Designing a minibinder against a bacterial mannose-6-phosphate isomerase

The target was a bacterial mannose-6-phosphate isomerase, possibly a single domain of the enzyme. The site lay mainly on its strands, where hydrophobic side chains sat among polar and charged ones, and extended into neighbouring loops. The binder, 83 residues long, met it with its N-terminal loop, an internal loop and its second helix. All structures and outcomes described here were computed, and none was tested by experiment.

Target sequence: MEEGPRYRINRIVIKPGHHMSTQMHYHRSEHWIVVSGTARVICDEKETLLKQKESTYVPMNTRHRVENPGSIPLVMIEVQNGEYLGDDDIHRLDDAE

Starting binder sequence: NYFIMPLPLKRRRKGPVPVDEAEYTDALRRLGADASVVTARIEGKRLIIKLPLTFPDDASEDDMIRVLREAVRIHNRVADELQ

This is the structural model for those sequences.
């Protein structure tokens, strides 16, 4: 994990068959870049399948989540960008899981 | 595949962004990214830099982080120059 002015870089691991909760941020955008595995990204009304080395952009004010439909761990790099990266800007939208 | 870095500016601005797009692209290519033409523009109070960015199949996680770090650092340099 690395942090600097207006950015944060994280590593995310999602187990096979698992997903993260749906989230939204008002003051930051995010990029997800697949290191290994396969990501199914749901961004508002769009579903995108990302394979290794592919990436997607998540604008601010956009509902998003990622699922691992594959059989190996999904490893991604997340790049957050914005003037405010506080954790209180993480708005989790409860999915029935 | 685009790496897009919209960032709010303190003041509304118009006109060209002080970015050497070829230098930006070359810096990322030297780190092993398959970068193409970078575009940078200002939309009202936002600086927007678009990077079509693809990593080689043999890029390690560390290789990818180095490229992304450099991209963010260049973006921050441009944003600071516009202050």

The first trial combined I4K and F55M, and predicted binding weakened greatly relative to the starting design. In the N-terminal loop, binder I4 had rested against target Y57 and made a backbone hydrogen bond to H31. In the internal loop, F55 had lain against target I33 and K53. The variant could not be placed reliably on the target, so neither the new charge nor the lost ring could be singled out.

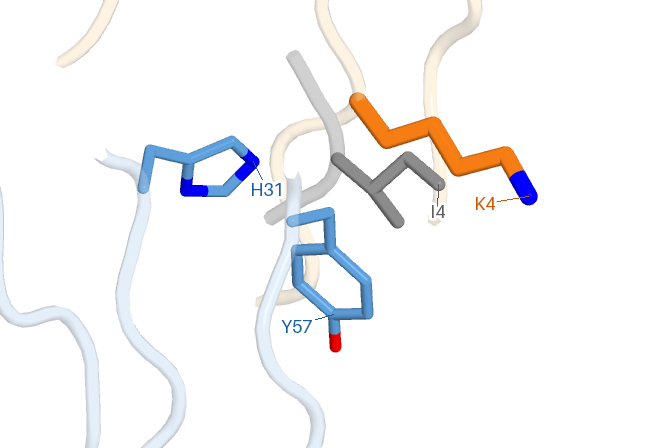
Binder edit I4K beside target H31 and Y57, with the old side chain in gray, the new one in orange and target residues in blue. Each close-up shows one of several predicted models, with close polar atoms joined by dashes; the text counts only contacts that most of the models share.

The binder was next altered by V72R, in the second helix, and its predicted grip loosened. Arginine still touched target Y7, as valine had, and binder P8 gained contact with R6. However, binder L68 lost target V79, and N76 lost its hydrogen bonds to P5 and R6. The long, charged side chain probably disturbed the fit of the helix on either side of it.

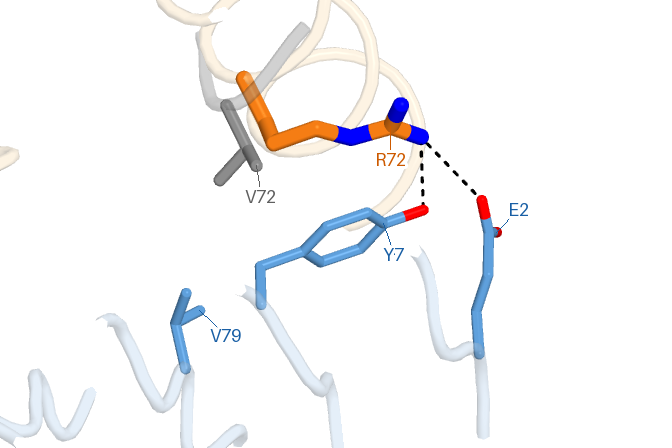
Binder edit V72R with target E2, Y7 and V79.

The variant carrying Y2E and F55V had a far lower predicted affinity than the starting design. Binder Y2 had only grazed target H31, while F55 had covered I33 and K53. No dependable model of the complex emerged. Valine may have been too short to replace the ring, but the accompanying glutamate left the cause open.

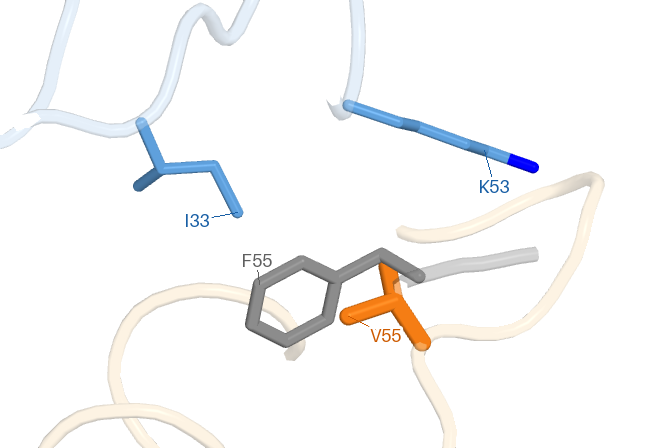
Binder edit F55V with target I33 and K53.

With I4R and E61R together, predicted binding again weakened greatly. Binder I4 had lain against target Y57, and E61, in the second helix, had touched V35 and formed a salt bridge with R11. Reversing that charge could have set arginine against arginine, although the variant's placement was too uncertain to show this or to separate the edits.

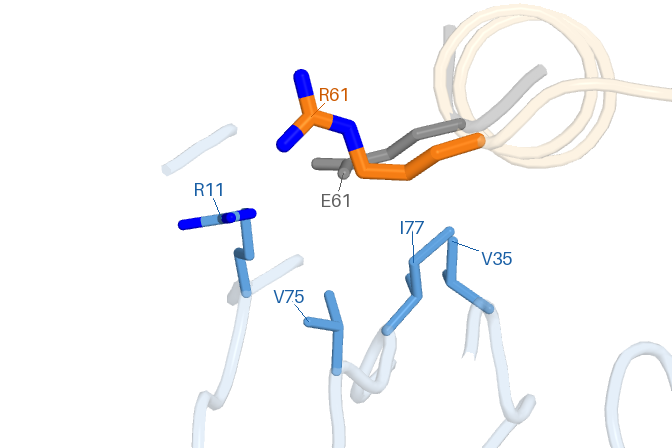
Binder edit E61R with target R11, V35, V75 and I77.

Changing the same helix by R69L loosened the modelled grip. Binder R69 had formed a salt bridge with target E2. Leucine touched E2, Y7 and I9 but could not pair with a charge, and the binder's N1 and M5 lost their contacts with target S55 and N81. The added nonpolar contact apparently did not repay these losses.

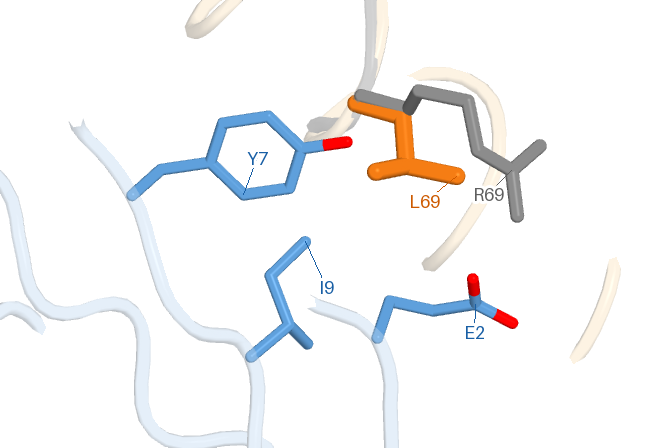
Binder edit R69L with target E2, Y7 and I9.

For L7K combined with N76T, the computed affinity was far lower. Binder L7 had only brushed target R6 and N81, whereas N76, in the second helix, had hydrogen bonded to the backbone of P5 and, through its own backbone, to R6. The variant found no convincing position on the target. Either a positive charge near R6 or a β-branched residue in the helix might have been responsible.

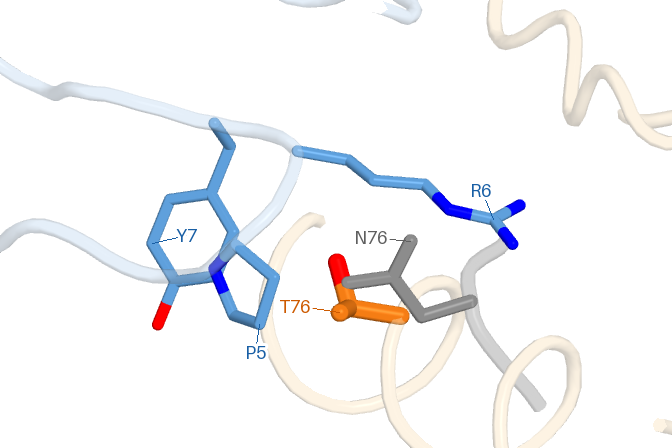
Binder edit N76T with target P5, R6 and Y7.

L7V alone left predicted binding about unchanged. Leucine had been at the fringe of target R6 and N81, and valine remained at the fringe of N81. With so little contact at stake, a smaller hydrophobic residue seemed to serve equally well. The starting design remained the best design so far.

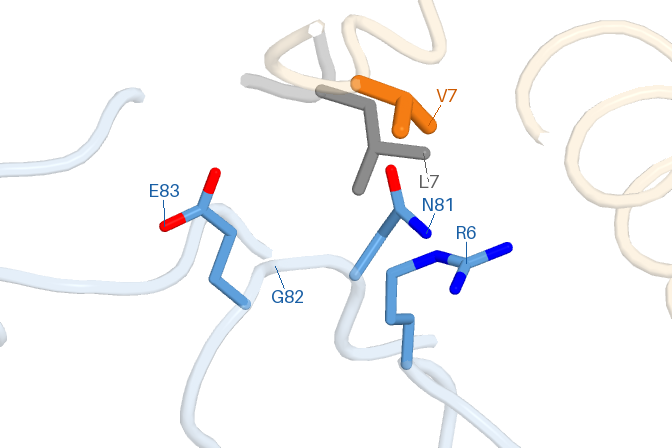
Binder edit L7V with target R6, N81, G82 and E83.

The second helix was then altered by A79Y, and the predicted grip tightened. Alanine had made no lasting contact, but tyrosine reached target R6. An aromatic ring suits arginine because it offers a flat face to both the aliphatic chain and the charged tip, which may explain the gain. Binder Y2 also gained a backbone hydrogen bond to target H31, while N76 lost its backbone bond to R6. A79Y was carried forward in the new best design so far.

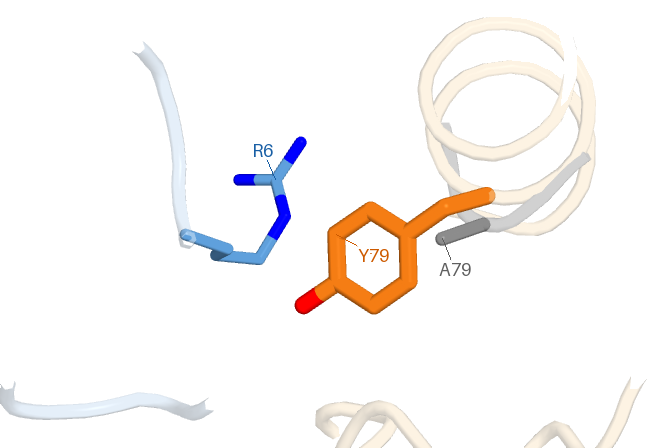
Binder edit A79Y with target R6.

The L68V variant of that design had a lower predicted affinity. Binder L68 had spanned target I33, I77 and V79, and the shorter valine no longer reached V79. Contacts from the binder's N-terminal loop to target H31, N81 and R6 also went, despite new ones elsewhere, including a hydrogen bond from Y79 to target E83. This hydrophobic patch seemed to need the length of leucine.

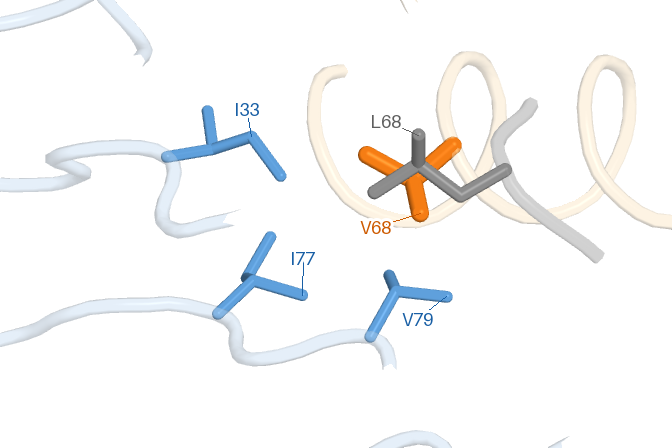
Binder edit L68V with target I33, I77 and V79.

With D80T, predicted binding weakened relative to the best design so far. Binder D80, late in the second helix, had formed a salt bridge with target R6. Threonine kept only a hydrogen bond, and the bond from binder N76 to R6 disappeared. A neutral hydroxyl was probably a poorer partner for the arginine than a carboxylate.

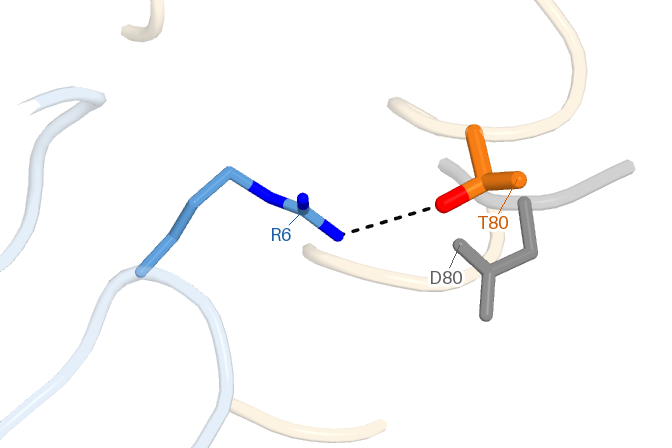
Binder edit D80T with target R6.

The binder was altered by Y79L, and its modelled grip loosened. Leucine still lay against target R6, and binder R73 gained a salt bridge with E2, but Y2, M5 and L7 lost contacts with target H31, N81 and R6 respectively. Since tyrosine had also outperformed alanine, its broad ring probably offered something that simply touching R6 did not.

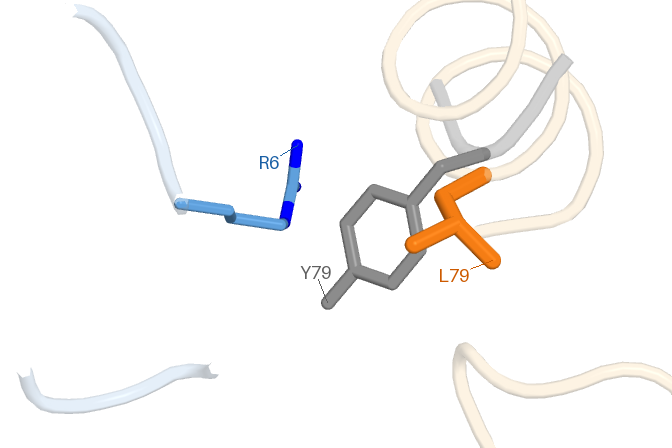
Binder edit Y79L with target R6.

The L7A variant's affinity was predicted to be lower. In the best design so far, binder L7 rested against target R6, and alanine kept no stable contact. Binder P8 also lost target E83, and A59 lost its backbone hydrogen bond to K53, although new polar contacts formed elsewhere. Valine had been tolerated before Y79 was present, so either alanine was too small or the position had come to matter more.

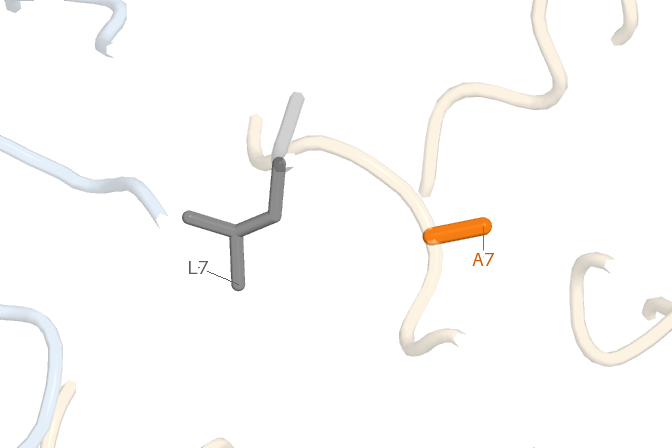
Binder edit L7A, with the old binder laid onto the new pose and no target residue near enough to be drawn.

Pairing R69T with V72R weakened predicted binding. Threonine gave up the salt bridge with target E2 and only skimmed E2, Y7 and I9. Binder R72 kept the contact with Y7, added target V79, and hydrogen bonded to N81 and the backbone of R6. These additions did not yield a better design. The blame could not be divided, though replacing R69 and introducing R72 had each been unfavourable before.

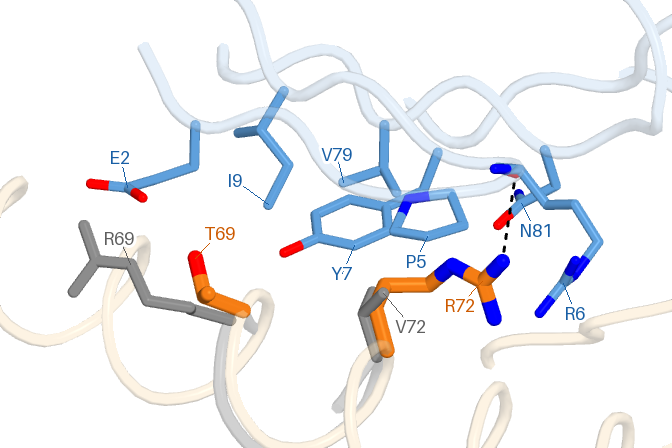
Binder edits R69T and V72R with target E2, P5, R6, Y7, I9, V79 and N81.

The edit N76D loosened the computed grip. Binder N76 had hydrogen bonded to target R6 and the backbone of P5. Aspartate formed a salt bridge with R6 and touched P5 and Y7, but lost the bond to P5, while binder Y2, L7 and M64 also lost contacts. Asparagine can donate a hydrogen bond to a backbone carbonyl and charged aspartate cannot, which may have mattered more than giving R6 another acidic partner beside binder D80.

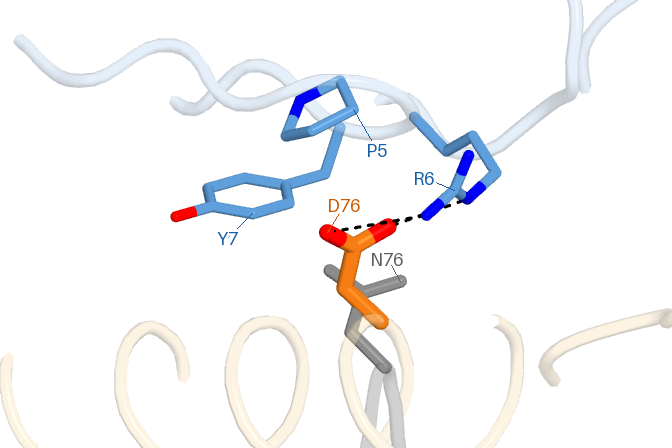
Binder edit N76D with target P5, R6 and Y7.

The variant with I4V and P8R had a far higher predicted affinity than the best design so far. Binder V4 kept the backbone hydrogen bond to target H31 and the contact with Y57. R8 only grazed target E83, against which proline had rested. Binder M5 gained contact with R6, while L7 lost it and Y2 lost its bond to H31. These contacts did not explain so large a gain, and neither edit could be credited alone. Both were carried forward alongside A79Y.

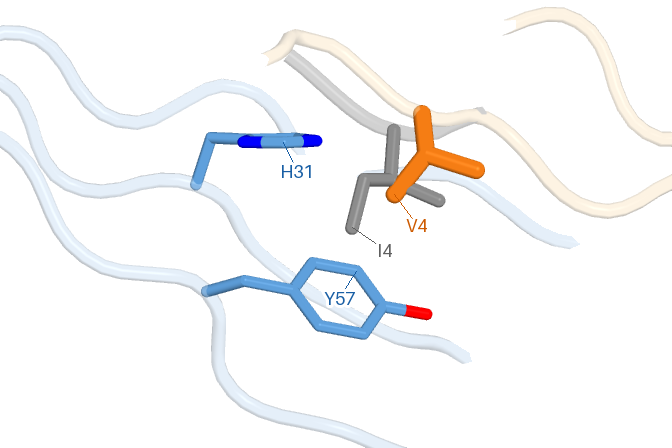
Binder edit I4V with target H31 and Y57.

With F55W, predicted binding weakened greatly relative to this new best design so far. Tryptophan kept phenylalanine's contact with target K53 but lost I33. Binder M64 also lost I33, and A59 lost its backbone hydrogen bond to K53. The larger ring probably fitted poorly and displaced its neighbours.

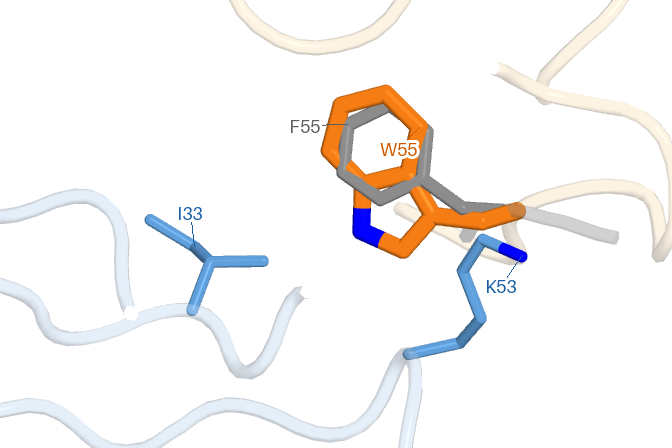
Binder edit F55W with target I33 and K53.

The binder was altered by E61A, and its predicted grip became much looser. Alanine still touched target R11 and V35 but could not form the salt bridge with R11. Binder D62 took up a bridge to that arginine, while F55 lost target I33 and M5 lost R6. The acid apparently needed to be at position 61, since its neighbour did not compensate.

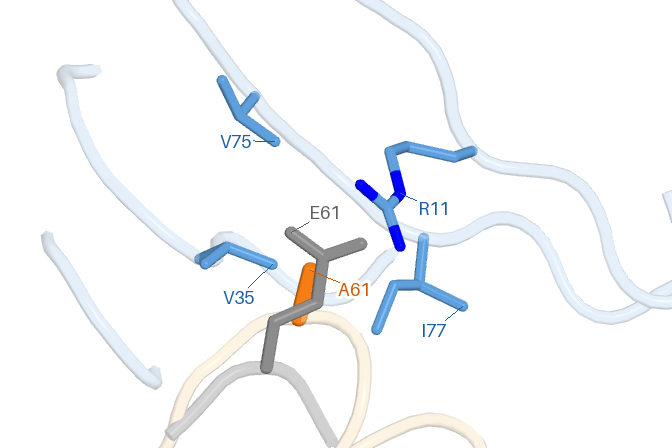
Binder edit E61A with target R11, V35, V75 and I77.

The F3L variant's computed affinity was far lower. Binder F3 had lain against target H31 and V79, and leucine kept only H31. Binder N1 lost a hydrogen bond to target S55, M5 lost R6, and D57 lost its backbone bond to K53. The ring probably helped seat the N-terminal loop by spanning a gap that leucine could not.

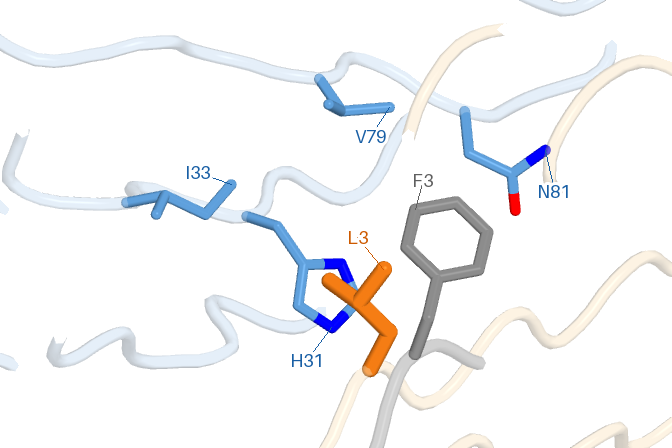
Binder edit F3L with target H31, I33, V79 and N81.

The best design overall carried I4V, P8R and A79Y. Its predicted binding was far better than that of the starting design, and its interface was modelled with confidence.

Final binder sequence: NYFVMPLRLKRRRKGPVPVDEAEYTDALRRLGADASVVTARIEGKRLIIKLPLTFPDDASEDDMIRVLREAVRIHNRVYDELQ

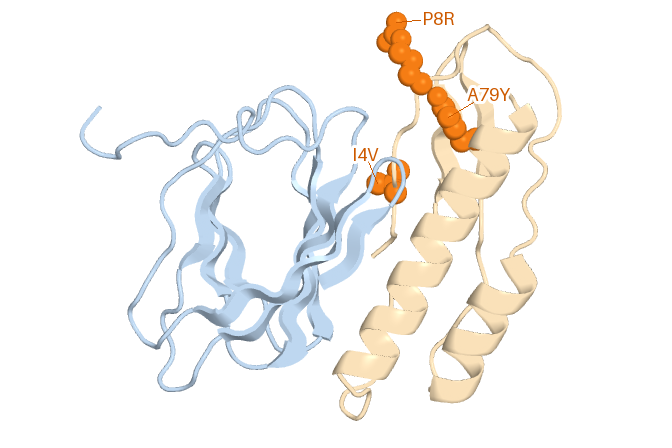
The whole final complex, with the target in pale blue, the binder in pale orange and side chains that differ from the start as orange spheres.

The predictions favoured closely fitted hydrophobic side chains over the target's strands: binder F3 against H31 and V79, F55 against I33 and K53, and L68 across I33, I77 and V79. Binder M64 and I65 also covered this patch but were never varied. Valine was preferred to arginine at binder position 72, against target Y7. V4 and R8 were favoured as a pair, and position 7 did best with a hydrophobic residue larger than alanine.

Around that patch, the predictions favoured complementary charges, with binder E61 facing target R11, R69 facing E2 and D80 facing R6. Target R6 was further served by the ring of binder Y79 and the neutral amide of N76, which also bonded to the backbone of P5. They argued against shrinking F3 or L68, enlarging F55, replacing Y79 with leucine, making position 76 acidic, or giving up those salt bridges, even when the replacement touched more of the target.